An aspartate on a helix of the target, the gamma-soluble NSF attachment protein of Mesangiospermae, lay at the centre of the site, with acidic neighbours on one side and a largely hydrophobic pocket on the other. The binder was a nanobody. All structures and binding effects described here were predicted by a model, and none is an experimental finding.

Target sequence: MPDHQIAAMEPDPIAVGASSSPARASELYRECGRPQPASDALAKGASALEEKSPEEAIKMYDEACSVLEEDGKEQMAFDLYHAAAALYIKMVKYSDAGALFLRLGSAADKCNAINSQCKAYLSAIIIYLYTHDF

Starting nanobody sequence: EVQLVESGGGLVQPGGSLRLSCTTSTSLSKFKRMGWYRQAPGKQRELVASITSYGNTNYADSMKGRFTISRDNARNTVFLEMNNLTTEDTAVYYCNAGQWRFYPDGSEYWGQGTQVTVSS

With each chain numbered sequentially, rather than by an antibody scheme, that aspartate was D62. At the start it met binder K32 in CDR1 and W100, R101 and F102 in CDR3, while T52 and Y54 in CDR2 rested against target E63. Each variant was made from the best design so far, called the reference, and compared with it.

The CDR3 substitution R101Y weakened the modelled interaction. The arginine had formed a salt bridge with target E69, a hydrogen bond to S66 and backbone hydrogen bonds to D62 and R103. Tyrosine cannot supply the positive charge, a plausible cause of the loss, although the variant could not be placed reliably.

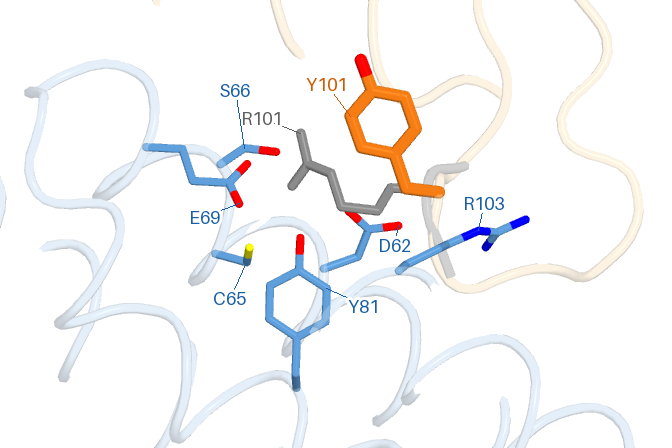
R101Y beside target D62, S66, E69 and R103, with the old side chain gray, the new one orange and target residues blue. Dashes in these pictures mark polar contacts in a single prediction; the text goes by what most predictions agree on, which may be fewer bonds.

With K30D in CDR1, the modelled interaction became stronger, and this variant became the reference. Neither the lysine nor the aspartate touched the target consistently, so direct contacts did not explain the gain. Reversing the charge may have eased longer-range repulsion from target K59.

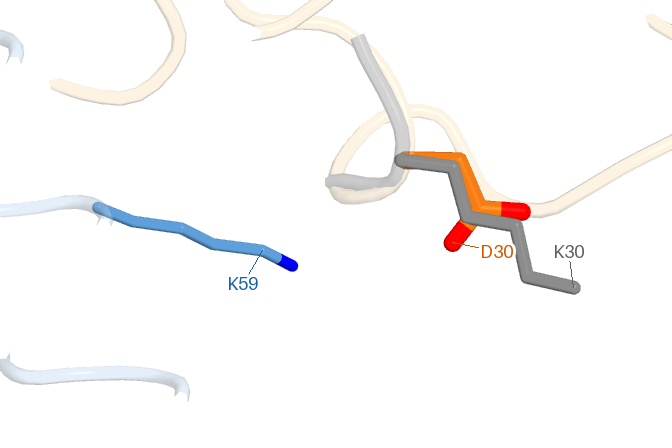
K30D shown with target K59.

W100F in CDR3 made the modelled interaction much weaker. The tryptophan had lain against target K59 and D62, whereas the phenylalanine variant had no dependable binding geometry. The larger ring may have provided surface that this particular reference needed.

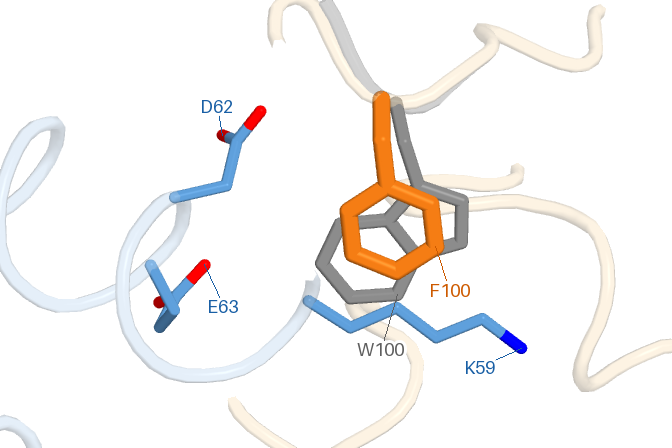
W100F beside target K59, D62 and E63.

The modelled interaction also weakened sharply with F102H in CDR3. The phenylalanine had occupied the pocket lined by target I58, Y61, C65, Y81, A84 and L100, with its backbone hydrogen-bonded to D62 and Y88. The histidine's contacts were uncertain, but a smaller, polar ring would probably suit that lining poorly.

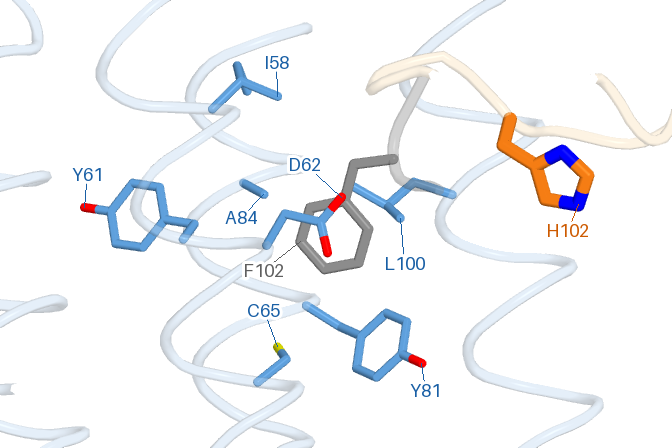
F102H laid onto the reference pose, among target I58, Y61, C65, Y81, A84 and L100.

T52V+Y54L, both in CDR2, gave a much weaker modelled interaction. The threonine had hydrogen-bonded to target E63, and the tyrosine had covered A23, L42, M60 and E63. Valine lacks the threonine's hydroxyl and leucine lacks a flat ring, but no reliable complex emerged and the two effects could not be separated.

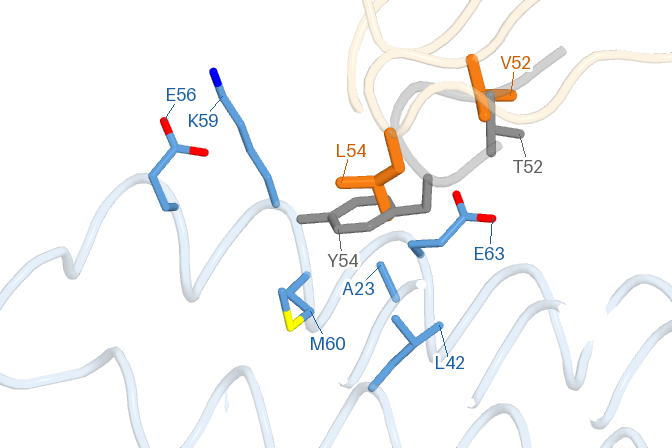
T52V+Y54L near target A23, L42, M60 and E63.

F102I left the modelled interaction far weaker. The phenylalanine's fit against target Y61, C65, A84 and L100 gave way to an uncertain placement. Since isoleucine is also nonpolar, the pocket appeared to need the reach or flat shape of the phenyl ring as well as its hydrophobicity.

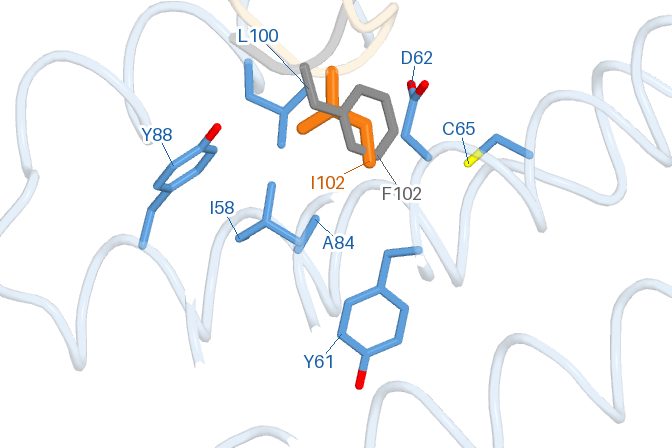
F102I among target I58, Y61, C65, A84, Y88 and L100.

After N56R+W100Y, the modelled interaction was essentially unchanged, and the reference stood. In CDR2, the asparagine had touched target R30 and hydrogen-bonded to E63; the arginine instead paired with E27, close to the like charge of R30. The new tyrosine kept the tryptophan's packing against target K59 and D62 and added E63. However, binder T52 lost its hold on E63, and Y54 no longer reached target L42, so gains and losses may have cancelled.

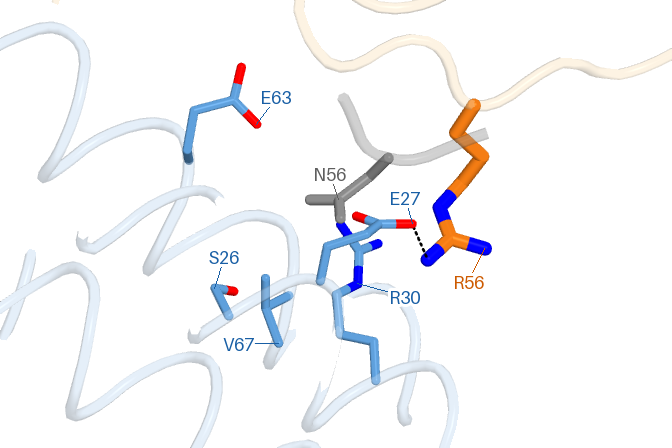
N56R beside target E27, R30, E63 and V67.

Y54G+F102Y weakened the modelled interaction greatly. Glycine removed the ring that had covered target A23, L42, M60 and E63, while tyrosine added a hydroxyl to the ring that had filled the pocket. Either could have been costly, and no trustworthy structure was available to distinguish them.

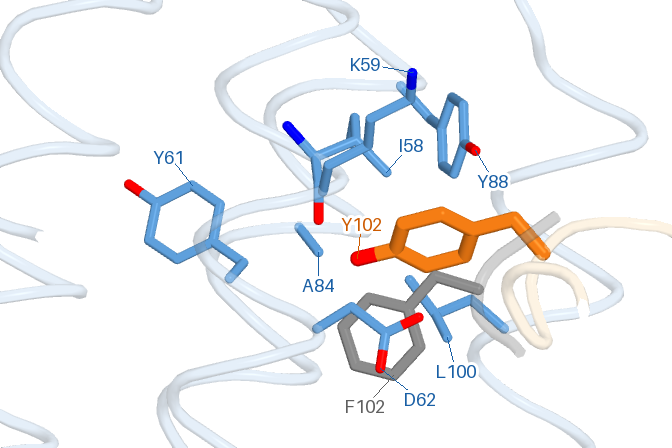
F102Y superimposed on the reference pose, with target I58, Y61, D62, A84, Y88 and L100.

A much weaker modelled interaction followed R101S+F102D. The variant's position was unresolved, but serine could not reproduce the arginine's salt bridges to target D62 and E69. Aspartate, meanwhile, would bring a negative charge into a nonpolar pocket beside D62. Both were plausible penalties, of unknown relative size.

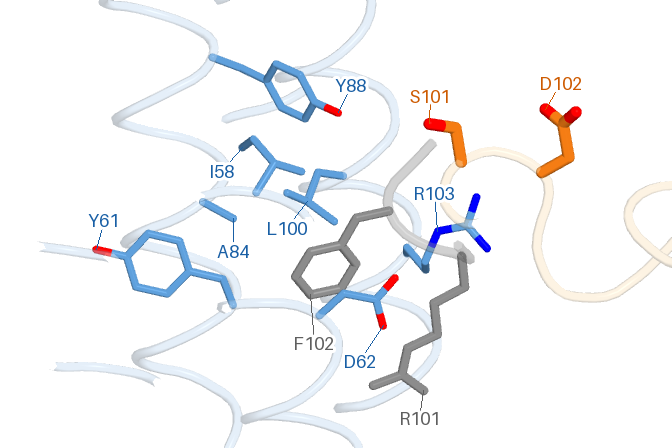
R101S+F102D laid onto the reference pose, near target Y61, D62, Y88, L100 and R103.

Y54F+N56R made the modelled interaction much stronger, and both substitutions were carried forward. Phenylalanine preserved the aromatic packing against target A23, M60 and E63, and touched K59 in place of L42. The arginine now lay along target R30 and V67 and formed salt bridges with E63 and E70, which probably outweighed repulsion from R30. Binder N58 also gained a hydrogen bond to target E70, although binder R101 lost its salt bridge to D62. Neither substitution was tested alone, so the gain belonged to the pair.

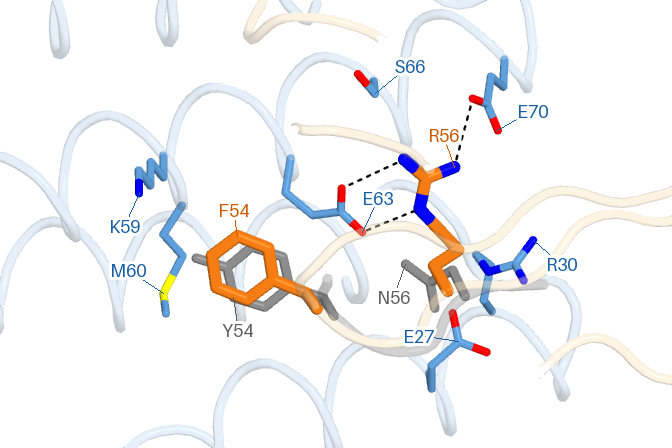
Y54F+N56R beside target R30, K59, M60, E63 and E70.

With W100D+R101F, the modelled interaction became far weaker. The tryptophan had rested on target K59 and D62, and the arginine had engaged S66, E69 and Y81; their replacements could not be located with confidence. Adding an acid while removing a base probably made CDR3 a poor match for this acidic surface.

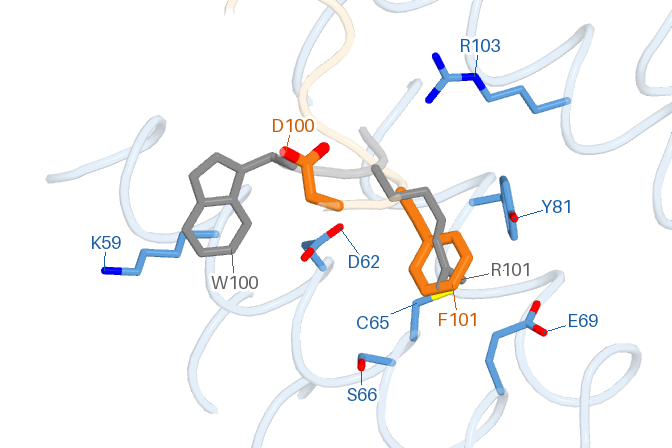
W100D+R101F near target K59, D62, S66, E69 and Y81.

F102Y on its own weakened the modelled interaction. The tyrosine packed only against target I58 and Y88, giving up the phenylalanine's contacts with Y61, D62, C65, L80, Y81, A84 and L100 along with its backbone hydrogen bonds. The pocket apparently could not accommodate the hydroxyl. New contacts from binder R101, including a salt bridge to target D62, did not make up the difference.

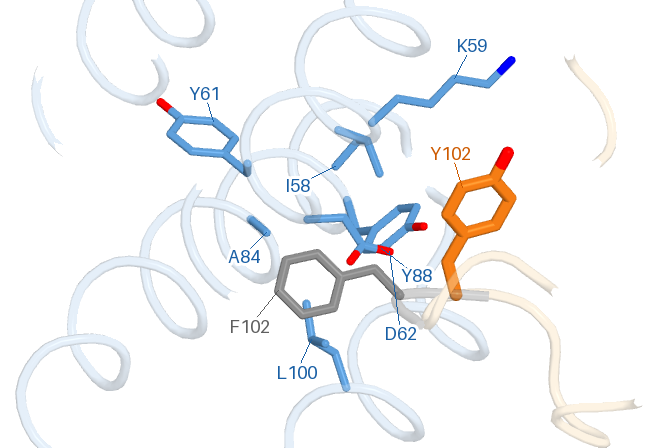
F102Y among target I58, Y61, D62, A84, Y88 and L100.

K32G+W100F made no appreciable difference to the modelled interaction and was not retained. Glycine gave up the lysine's salt bridges to target D62 and E63 and its hydrogen bond to S66, while phenylalanine kept the packing against K59 and D62. Binder R56 picked up a hydrogen bond to S66 and binder Y103 gained contacts, but T57 and N58 lost their bonds to target R30 and E70. Because W100F alone had been very costly earlier, its effect seemed to depend on the surrounding binder residues.

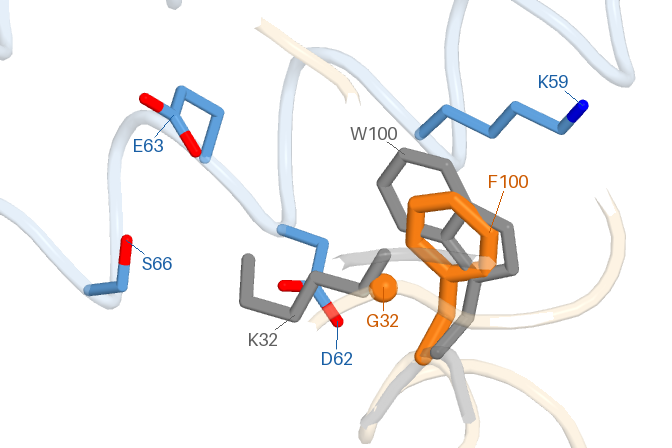
K32G+W100F beside target K59, D62, E63 and S66.

The CDR3 substitution Y103S strengthened the modelled interaction and entered the reference. The tyrosine had only grazed target E55, I58, K59 and Y88, whereas serine formed a hydrogen bond to Y88, and binder P104 came to rest against target R103. Removing a bulky, underused ring may have let the loop settle more closely.

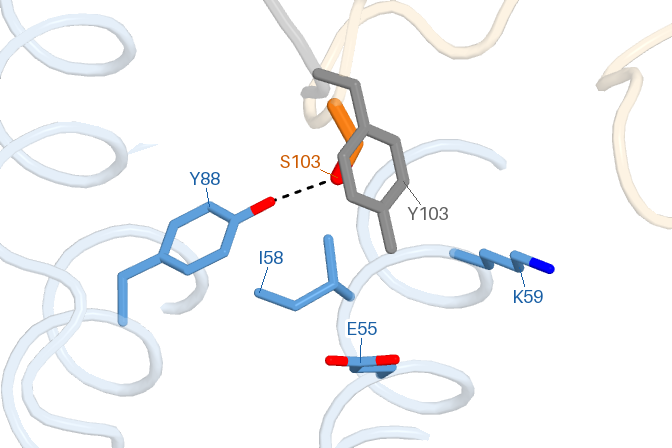
Y103S near target E55, I58, K59 and Y88.

The modelled interaction grew stronger with K32A+D105G, which became the reference. Alanine made none of the lysine's bonds to target D62 and S66, and the CDR3 glycine merely brushed target R103, where the aspartate had made no lasting contact. Binder S103 also lost its hydrogen bond to target Y88. The contacts therefore did not account for the gain, though altered loop flexibility might have contributed.

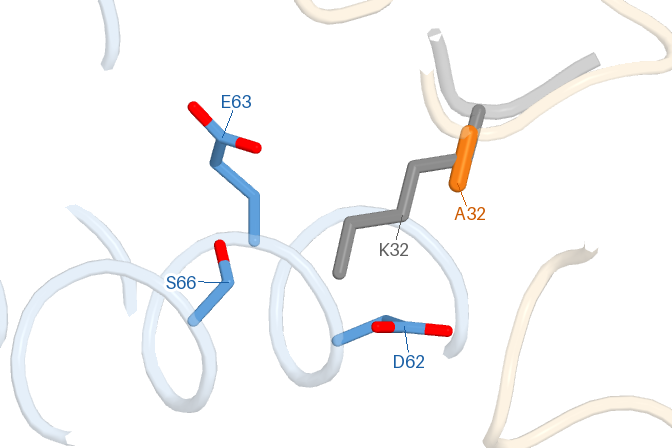
K32A beside target D62, E63 and S66.

Q99E+G106A, both in CDR3, left the modelled interaction about as strong as before, and neither was kept. Binder position 99 had no persistent contact with either side chain, and the alanine only skimmed target R103. Binder R101 gained a hydrogen bond to target Y81 as binder S29 lost its bond to K59, perhaps an even exchange.

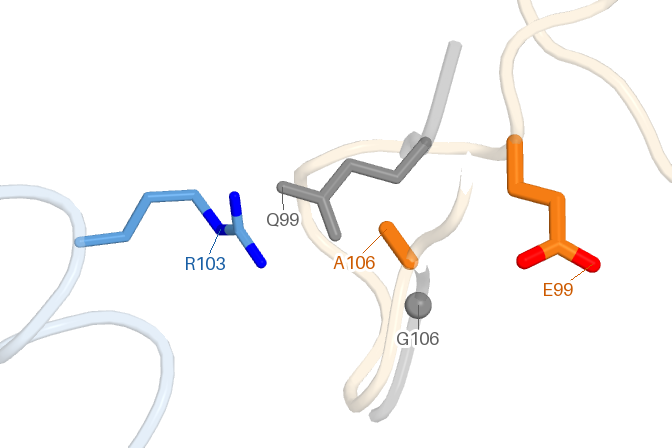
Q99E+G106A shown with target R103.

S29Y in CDR1 had no clear effect on the modelled interaction and was set aside. The serine's backbone hydrogen bond to target K59 was replaced by glancing contacts with V16, G17 and K59. At this edge of the site, the ring apparently found little to pack against.

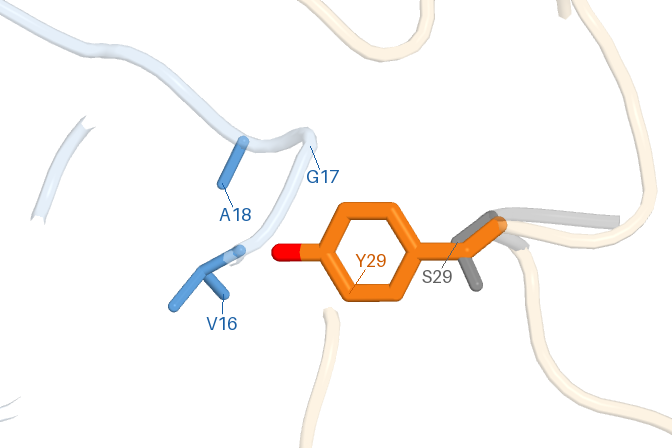
S29Y near target V16, G17 and A18.

With Q99E alone, the modelled interaction held roughly level, and the reference was retained. Neither glutamine nor glutamate engaged the target steadily. The hydrogen bond from binder R101 to target Y81 appeared again, without evident benefit.

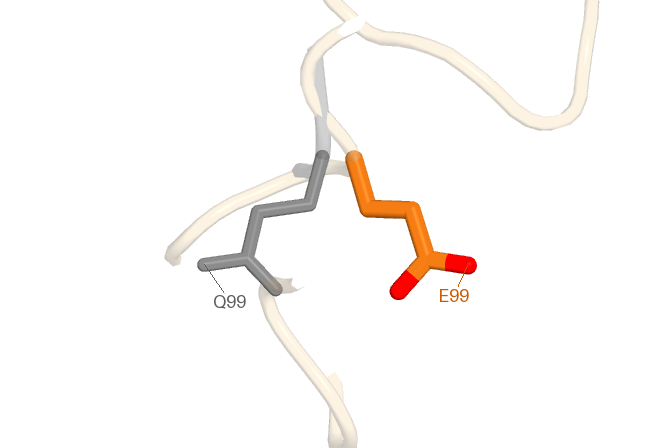
Q99E, with no target residue close enough to be drawn.

The best design overall thus carried K30D+K32A+Y54F+N56R+Y103S+D105G. Its modelled interaction was much stronger than that of the starting nanobody, and its interface was predicted with confidence.

Final nanobody sequence: EVQLVESGGGLVQPGGSLRLSCTTSTSLSDFARMGWYRQAPGKQRELVASITSFGRTNYADSMKGRFTISRDNARNTVFLEMNNLTTEDTAVYYCNAGQWRFSPGGSEYWGQGTQVTVSS

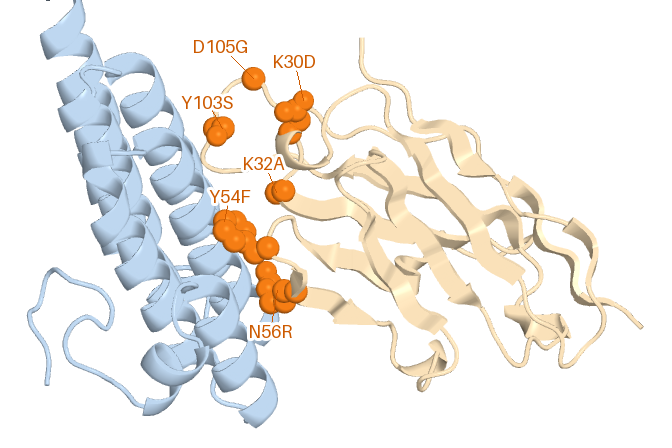
The whole final complex, with the target pale blue, the binder pale orange and side chains that differ from the start as orange spheres.

The predictions favored a binder anchored by phenylalanine at position 102, its ring in the pocket around target Y61, C65, A84 and L100 and its backbone bonded to D62 and Y88. Beside it, they favored arginine at 101 to pair with target D62 and E69, and an aromatic residue at 100 over K59 and D62, most dependably tryptophan. In CDR2, the preferred arrangement combined T52 bonded to target E63, F54 against A23 and M60, and R56 bridging E63 and E70. Around this core, the predictions favored aspartate at binder position 30, serine at 103, and small, uncharged residues at 32 and 105 together. The changes to avoid were polar, charged or branched replacements for F102, even tyrosine, loss of the arginine at 101, and combinations that removed the ring at 54.